Antibody Fv design against a Clostridium HNH domain-containing protein

The target is an HNH domain-containing protein from Clostridium: MPVYRKCTECGNKISLGSLCKCEEEKRRRTYKVYKTKRLQDSQERERQRFYSNKFWLNLSEEVKKDFFGMCLMCWNNELDISSQYTHHIQTTKERFDLRLCKENLVPLCDSCHKQVHKLMDKSHIEKINIQKKLKELSIKFKEEFY

The starting Fv, numbered sequentially along each chain: VH: EVQLQQSGPELVQPGASVKISCKTSGYTFTSYRMHWVKQSHGKSLEWIGGINPGNGETSYKQSFKDKATLTVDKSSSTAYMELNSLTSEDSAVYYCATETGEYWGQGTLVTVSA VL: DILLTQSPAILSVSPGERVSFSCRASQSVDMNLHWFQQRINGSPRLLIEYAIFRESGIPSRFSGSGSGTDFTLTINSVESEDIADYYCQQRDDSPQTFGSGTKLEIK

A model of the two together, with the target as the first chain:
């Protein structure tokens, strides 16, 4: 005697022990989400290890000294504001291979650092624009002083 | 040197259409979005829309969606804006500009005669 | 649409004076606020990008400040060539919008 149940997604009558196409698709989507999350968690742990690493901490301070302890964006406005962070122009999420490249590093004060991240998170277009601007500004600083 | 050279002034009758060109040189045309801006006499600037020359994707301010049509010709590195069903309210100077506003055309005066 | 309110509509100053242009956004645009100069019969010219970044070739007497909703363009010592209309623009939210402008006059 065949026994039937209703699909949890579309409500169609299906054989007991079988999956509806809708249920199969939900399983695939659920698995993709789970797999993606596990990968993201592993990548985030690697980035966290990088930021606590002694080589990074020493490089970060060296970059700040290379810019005379100033926030690069504030320098552009003729303000002498101390840098607090060494910012990756291209982020470690997008270009982990550039994490120790000095040409990819600029010092920023807390306020400018927060604002740059807001722009980078706003849209891809704004991220590319601010990254270009920071690169140009870094080159301008080096041309003026080195 | 980057240049955006627009077509010359247009004097047109109400109900007509006009097509303004913006010929570019000195940069990679397909790498940057092109924007169009309206400036009525004595008034501020008003964004009309933009186009990605690489794939032809357009965006428009809602009020211009049925008024303006943006196109490009990659082979000549030229952007176009067509304005249809012209009225006196459309009399203005129209500019093309690169996305960030770093480079602007010289403007094209459109006059819709009564 | 984000409304940008510029004040005052007209600034009349003597050469050498410091002048400030105000732009207020109807909602936060973070630092996605830009300043343009337009001389009579000229095209707009980008002065300041992202509220504070002076464009290449712009004299150092021009500076920008602010974030969020309140922004200022400053000319430390006005010169006769600075006679122009000044506009702020946001591109934080679509559609991009411009302020109504401030006209700079020399007394």

Every structure and outcome described here is a computed prediction, and none rests on a binding measurement.

The first mutant carries light-chain D30→N in CDR-L1, where the aspartate forms a salt bridge with target K118. The modelled interaction gets weaker, and the starting design remains the running best. The mutant cannot be placed reliably on the target, so its contacts are unknown. Asparagine keeps the shape of aspartate but lacks its charge, which suggests that the attraction to K118 matters.

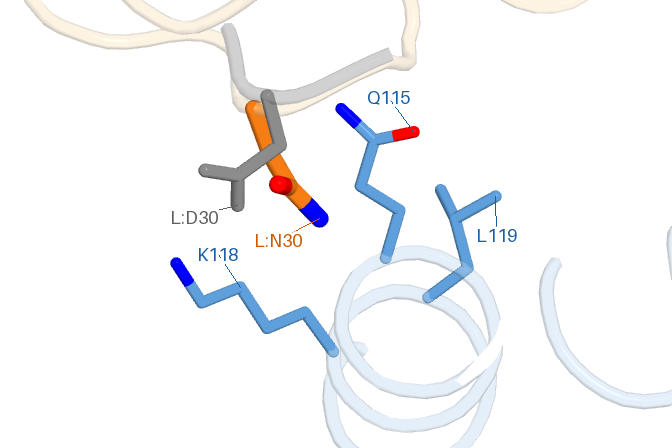
Light-chain D30→N beside target Q115, K118 and L119, with the old side chain in gray, the new one in orange and the target's residues in blue. Dashes in these pictures mark polar contacts in a single prediction; the description keeps to bonds found in a majority of the models.

Light-chain R54→Y replaces a CDR-L2 arginine that sits near another positive charge, target K140. This substitution is predicted to impair binding and is dropped. The position of the tyrosine is uncertain. Removing a repulsion would normally help, so the aromatic ring may bring a larger cost of its own.

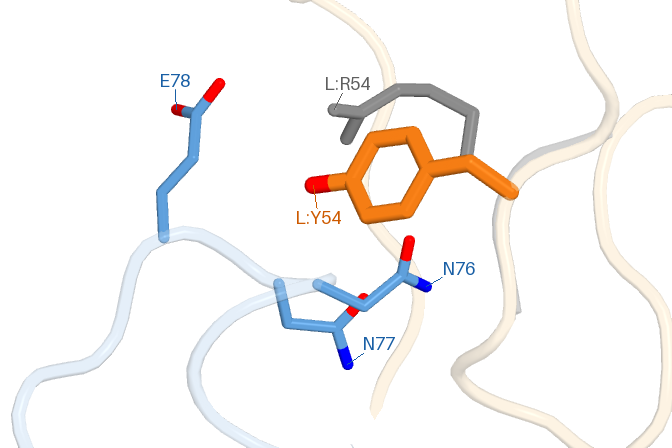
Light-chain R54→Y, laid onto the earlier design's pose, with target N76, N77 and E78.

The next mutant pairs light-chain N32→L and E49→N. In CDR-L1, N32 lies against target L119 and hydrogen-bonds to target E126, while the framework residue E49 only grazes target K133. The predicted effect is negative, and the running best is unchanged. No dependable arrangement of the complex emerges. Leucine cannot supply the hydrogen bond to E126, a possible cause, but the effects of the two substitutions cannot be separated.

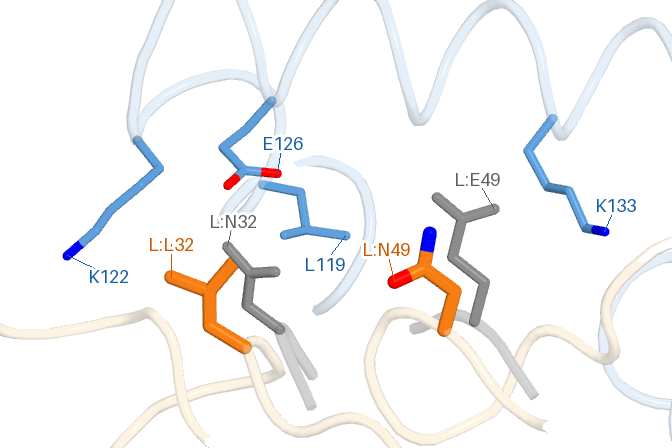
Light-chain N32→L and E49→N with target L119, K122, E126 and K133.

Light-chain E49→N is then combined with light-chain Y50→L. Next to E49 and its marginal contact with target K133, the CDR-L2 tyrosine rests on target L119, E126, N129 and I130 and hydrogen-bonds to E126. The modelled interaction gets much stronger, and this mutant becomes the running best, carrying both substitutions forward.

Light-chain N49 now hydrogen-bonds to target N129 and lies against K133, while light-chain L50 keeps the contacts with target L119, N129 and I130 but lets go of E126. Elsewhere, light-chain N32 settles against target E126, heavy-chain E102 gains a salt bridge with target K132, and light-chain M31 loses touch with target L119. Leucine may fit the hydrophobic surface of L119 and I130 better than the bulkier tyrosine, and the new amide adds a polar contact. Neither substitution is tested alone, so the gain belongs to the pair.

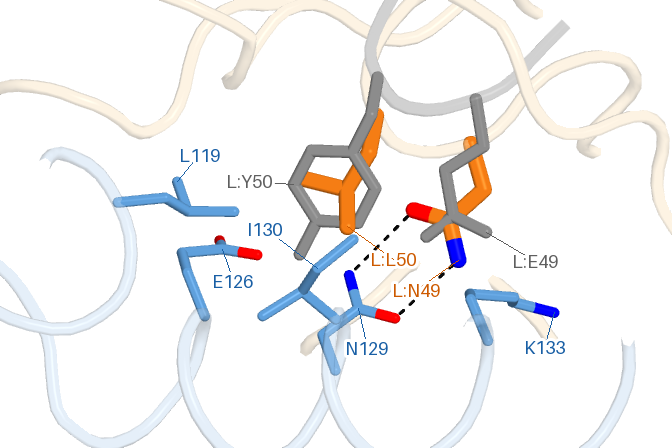
Light-chain Y50→L and E49→N with target L119, E126, N129, I130 and K133.

In CDR-L3, light-chain R91→H changes the arginine that forms a salt bridge with target E126. By the score, the mutant is far inferior to the running best. Its placement is too uncertain to assign contacts. Histidine is shorter and mostly uncharged at neutral pH, so it probably cannot maintain the ion pair.

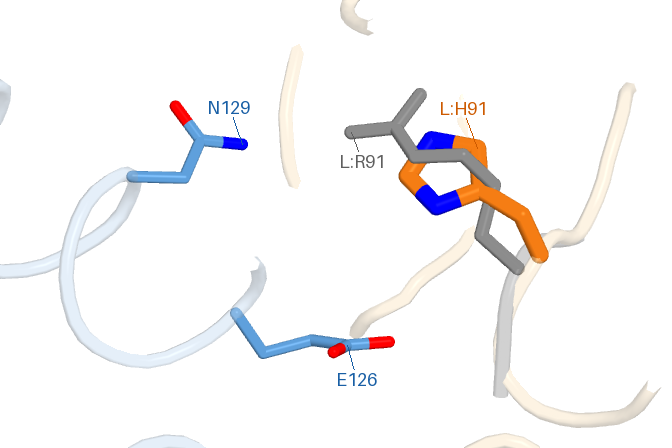
Light-chain R91→H with target E126 and N129.

Heavy-chain G101→L adds a side chain at a CDR-H3 position that has no consistent contact with the target. The substitution is predicted to improve binding and joins the running best. The leucine makes no lasting contact either, so the contacts do not explain the gain. An indirect effect on the shape or flexibility of the loop is one possibility.

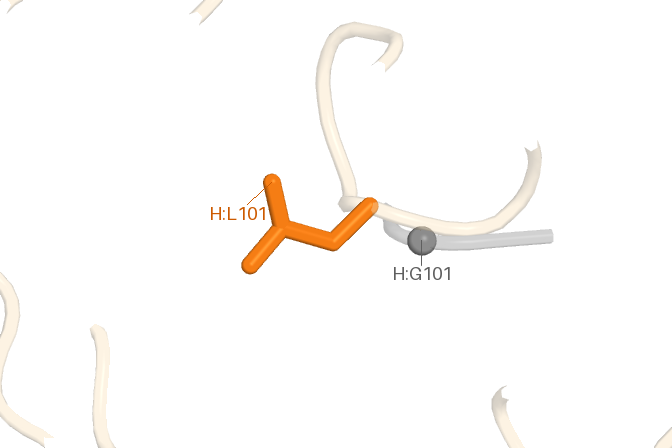
Heavy-chain G101→L, with no target residue near enough to be drawn.

Light-chain R54→F returns to the arginine near target K140. The predicted effect is strongly negative, and the running best keeps its arginine. The prediction does not settle on a bound arrangement. Phenylalanine and tyrosine both remove the charge and both do worse, although in different backgrounds, which suggests that a rigid aromatic ring suits this position poorly.

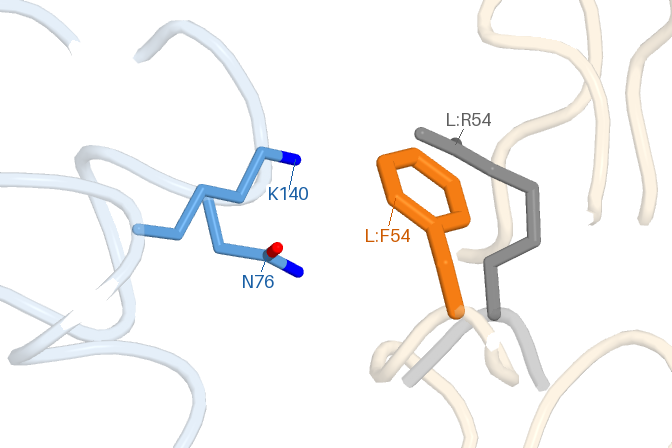
Light-chain R54→F with target N76 and K140.

Light-chain M31→F alters a CDR-L1 methionine that lies against target M73 and Q115. The modelled interaction gets much weaker, so the methionine stays. No contacts can be trusted for the phenylalanine. Both residues are hydrophobic, but methionine can bend to follow a surface, and the broad ring may not fit the same space.

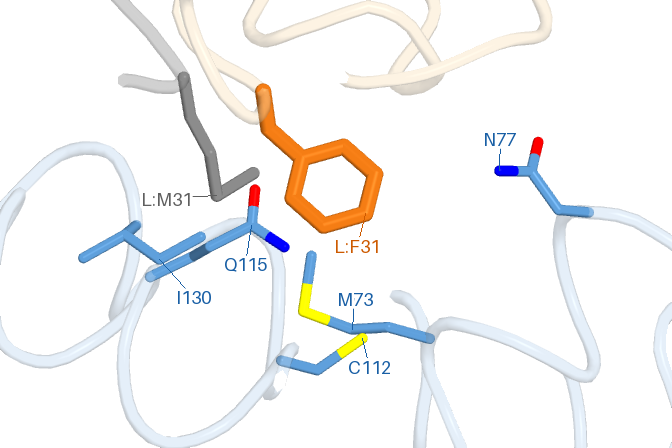
Light-chain M31→F with target M73, N77, C112, Q115 and I130.

Another mutant combines light-chain N32→L with L50→Y, which restores the starting tyrosine. In the running best, N32 touches target L119 and E126, and L50 touches target L119, N129 and I130. The pair is predicted to impair binding severely and is set aside. How this Fv would sit on the target is unresolved. The result agrees with the earlier mutants in pointing toward asparagine at 32 and leucine at 50, though either change could account for the loss.

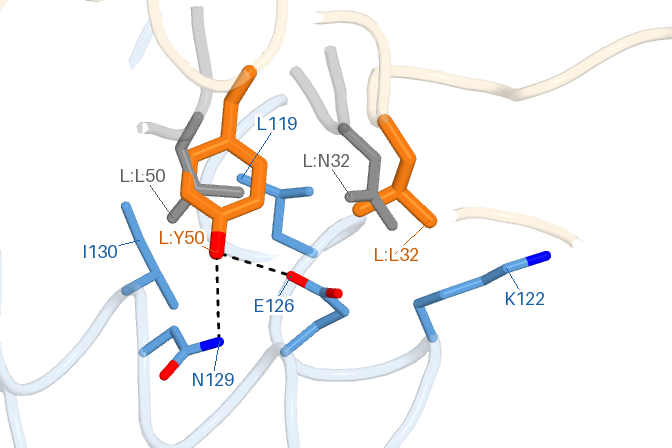
Light-chain L50→Y and N32→L with target L119, K122, E126, N129 and I130.

Light-chain R54→Q puts glutamine in place of the arginine close to target K140. This mutant is superior by the score and becomes the running best. The glutamine only brushes K140, while the neighbouring light-chain F53 picks up target L134 and recovers a contact with L137 that it had in the starting design. Since the aromatic replacements also remove the charge, neutrality alone is not enough. Glutamine probably relieves the repulsion while remaining polar and flexible, which may let F53 sit more closely against the target helix.

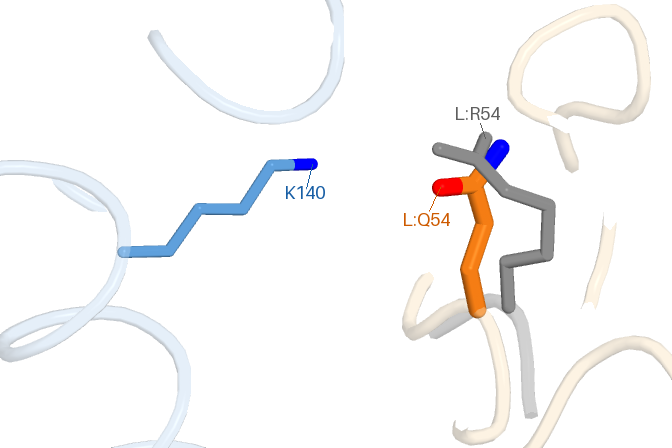
Light-chain R54→Q with target K140.

Light-chain D30→E and N32→A come together in CDR-L1. D30 lies against target K118 and forms a salt bridge with it, and N32 contacts target L119 and E126. The predicted effect is large and negative, and neither substitution is kept.

Light-chain E30 still touches target K118 but makes no salt bridge, and light-chain A32 reaches only target E126. Light-chain I52 loses its contact with target M73 and its backbone hydrogen bond to N76, and light-chain F53 loses target L134. Some contacts are gained: heavy-chain E102 forms a salt bridge with target K132, light-chain H34 hydrogen-bonds to target E126, and light-chain L50 touches that same glutamate. The longer acid and the smaller residue at 32 may together shift the Fv, giving up more than the new contacts repay.

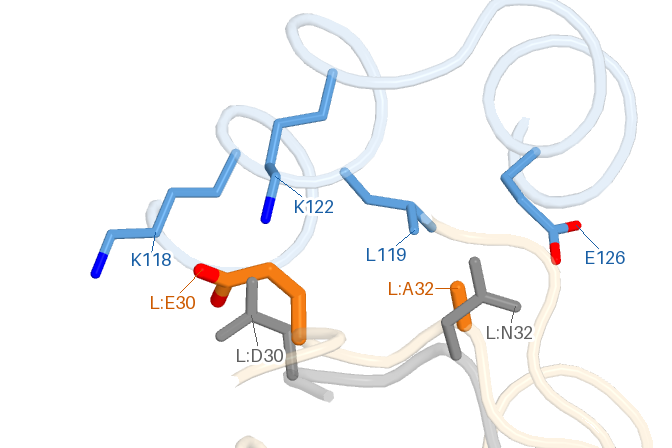
Light-chain N32→A and D30→E with target K118, L119, K122 and E126.

Light-chain N32→S and R91→K both change partners of target E126. N32 rests against it and target L119, and R91 forms a salt bridge with it. The modelled interaction becomes far weaker, leaving the running best as it is. S32 touches and hydrogen-bonds to E126 but leaves L119, and K91 touches E126 without a salt bridge. Light-chain H34 gains a hydrogen bond to E126, while heavy-chain E99 loses target I125 and light-chain F53 loses target L134. Lysine may lack the reach and geometry of arginine here, although the serine could share responsibility.

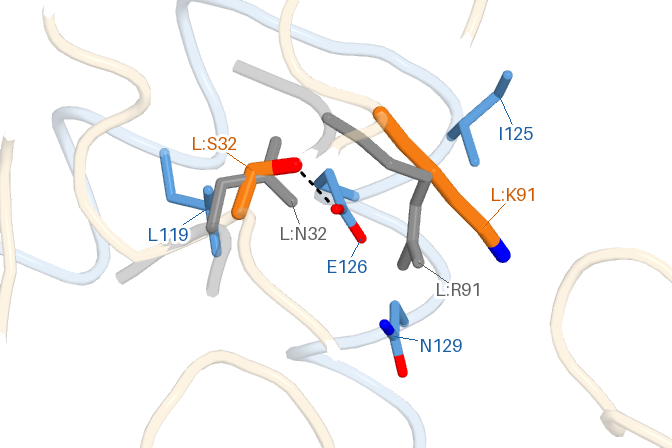
Light-chain N32→S and R91→K with target L119, I125, E126 and N129.

Light-chain E55→F replaces the CDR-L2 glutamate that forms a salt bridge with target K133. The mutant is far inferior by the score and is not carried forward. Its bound geometry is unreliable, but phenylalanine cannot form an ion pair, and losing the charged partner of K133 is a likely cause.

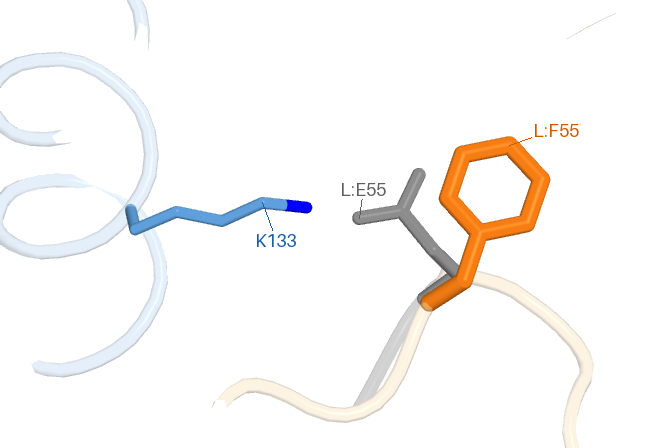
Light-chain E55→F with target K133.

Light-chain N32→S is next paired with light-chain L50→A. Both original residues touch target L119, with N32 also meeting target E126 and L50 meeting target N129 and I130. Together the substitutions are predicted to impair binding greatly, and both are dropped. The new contacts cannot be read with confidence. Shortening both side chains probably leaves the hydrophobic surface around L119 and I130 poorly covered.

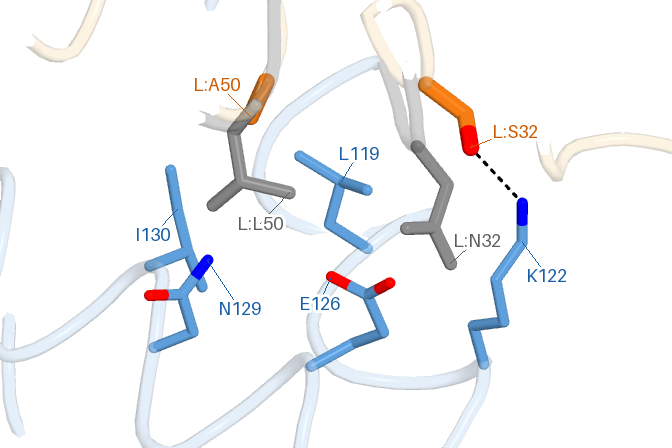
Light-chain L50→A and N32→S with target L119, K122, E126, N129 and I130.

Light-chain N32→K changes only the asparagine that touches target L119 and E126. The modelled interaction gets much weaker, and the asparagine is retained. There is no trustworthy placement for the lysine. Although it could in principle pair with E126, it may be too long for the space, and it would bring positive charge near target K122 and light-chain R91.

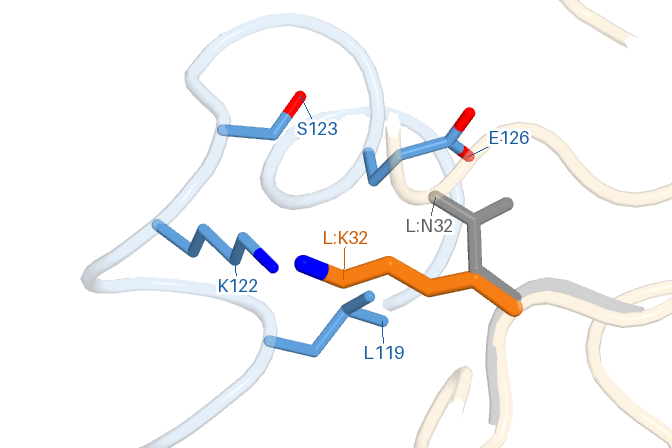
Light-chain N32→K, laid onto the earlier design's pose, with target L119, K122, S123 and E126.

The best design overall carries heavy-chain G101→L and light-chain E49→N, Y50→L and R54→Q. It is far superior to the starting design by the score, and its interface is predicted with confidence.

Its sequence is: VH: EVQLQQSGPELVQPGASVKISCKTSGYTFTSYRMHWVKQSHGKSLEWIGGINPGNGETSYKQSFKDKATLTVDKSSSTAYMELNSLTSEDSAVYYCATETLEYWGQGTLVTVSA VL: DILLTQSPAILSVSPGERVSFSCRASQSVDMNLHWFQQRINGSPRLLINLAIFQESGIPSRFSGSGSGTDFTLTINSVESEDIADYYCQQRDDSPQTFGSGTKLEIK

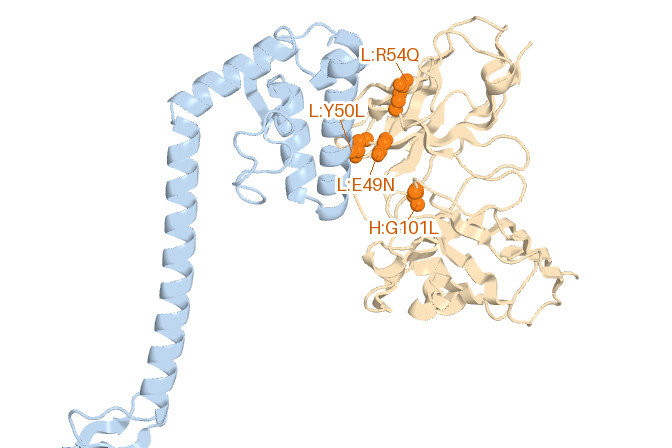
The whole final complex, with the target in pale blue, the binder in pale orange and the side chains that differ from the start as orange spheres.

The predictions favor a binder that covers this helical site mainly with its light chain, around a hydrophobic centre. Light-chain L50 meets target L119 and I130, light-chain F53 spans target M73, I130, K133, L134 and L137, and light-chain M31 and I52 also contact M73. Hydrogen bonds run from light-chain N49 to target N129 and from light-chain S67 to target Q115, and backbone hydrogen bonds join light-chain I52 and G64 to target N76 and N77, respectively. Heavy-chain E99 touches target I125, and leucine is favored over glycine at heavy-chain 101 without any steady contact.

Around that centre, the predictions favor complementary charges: light-chain D30, E55, R91 and D92 pair with target K118, K133, E126 and K122, respectively, although D92 is never varied. Neutral amides do best at light-chain 32, against target L119 and E126, and at light-chain 54, near target K140. On the light chain, the predictions argue against aromatic rings at 31, 54 and 55, against removing the charge at 30, 55 or 91, and against lysine at 32. Evidence from paired substitutions also discourages tyrosine or alanine at 50, leucine or small residues at 32, and even the charge-preserving D30→E and R91→K, both of which lose their salt bridges in the models.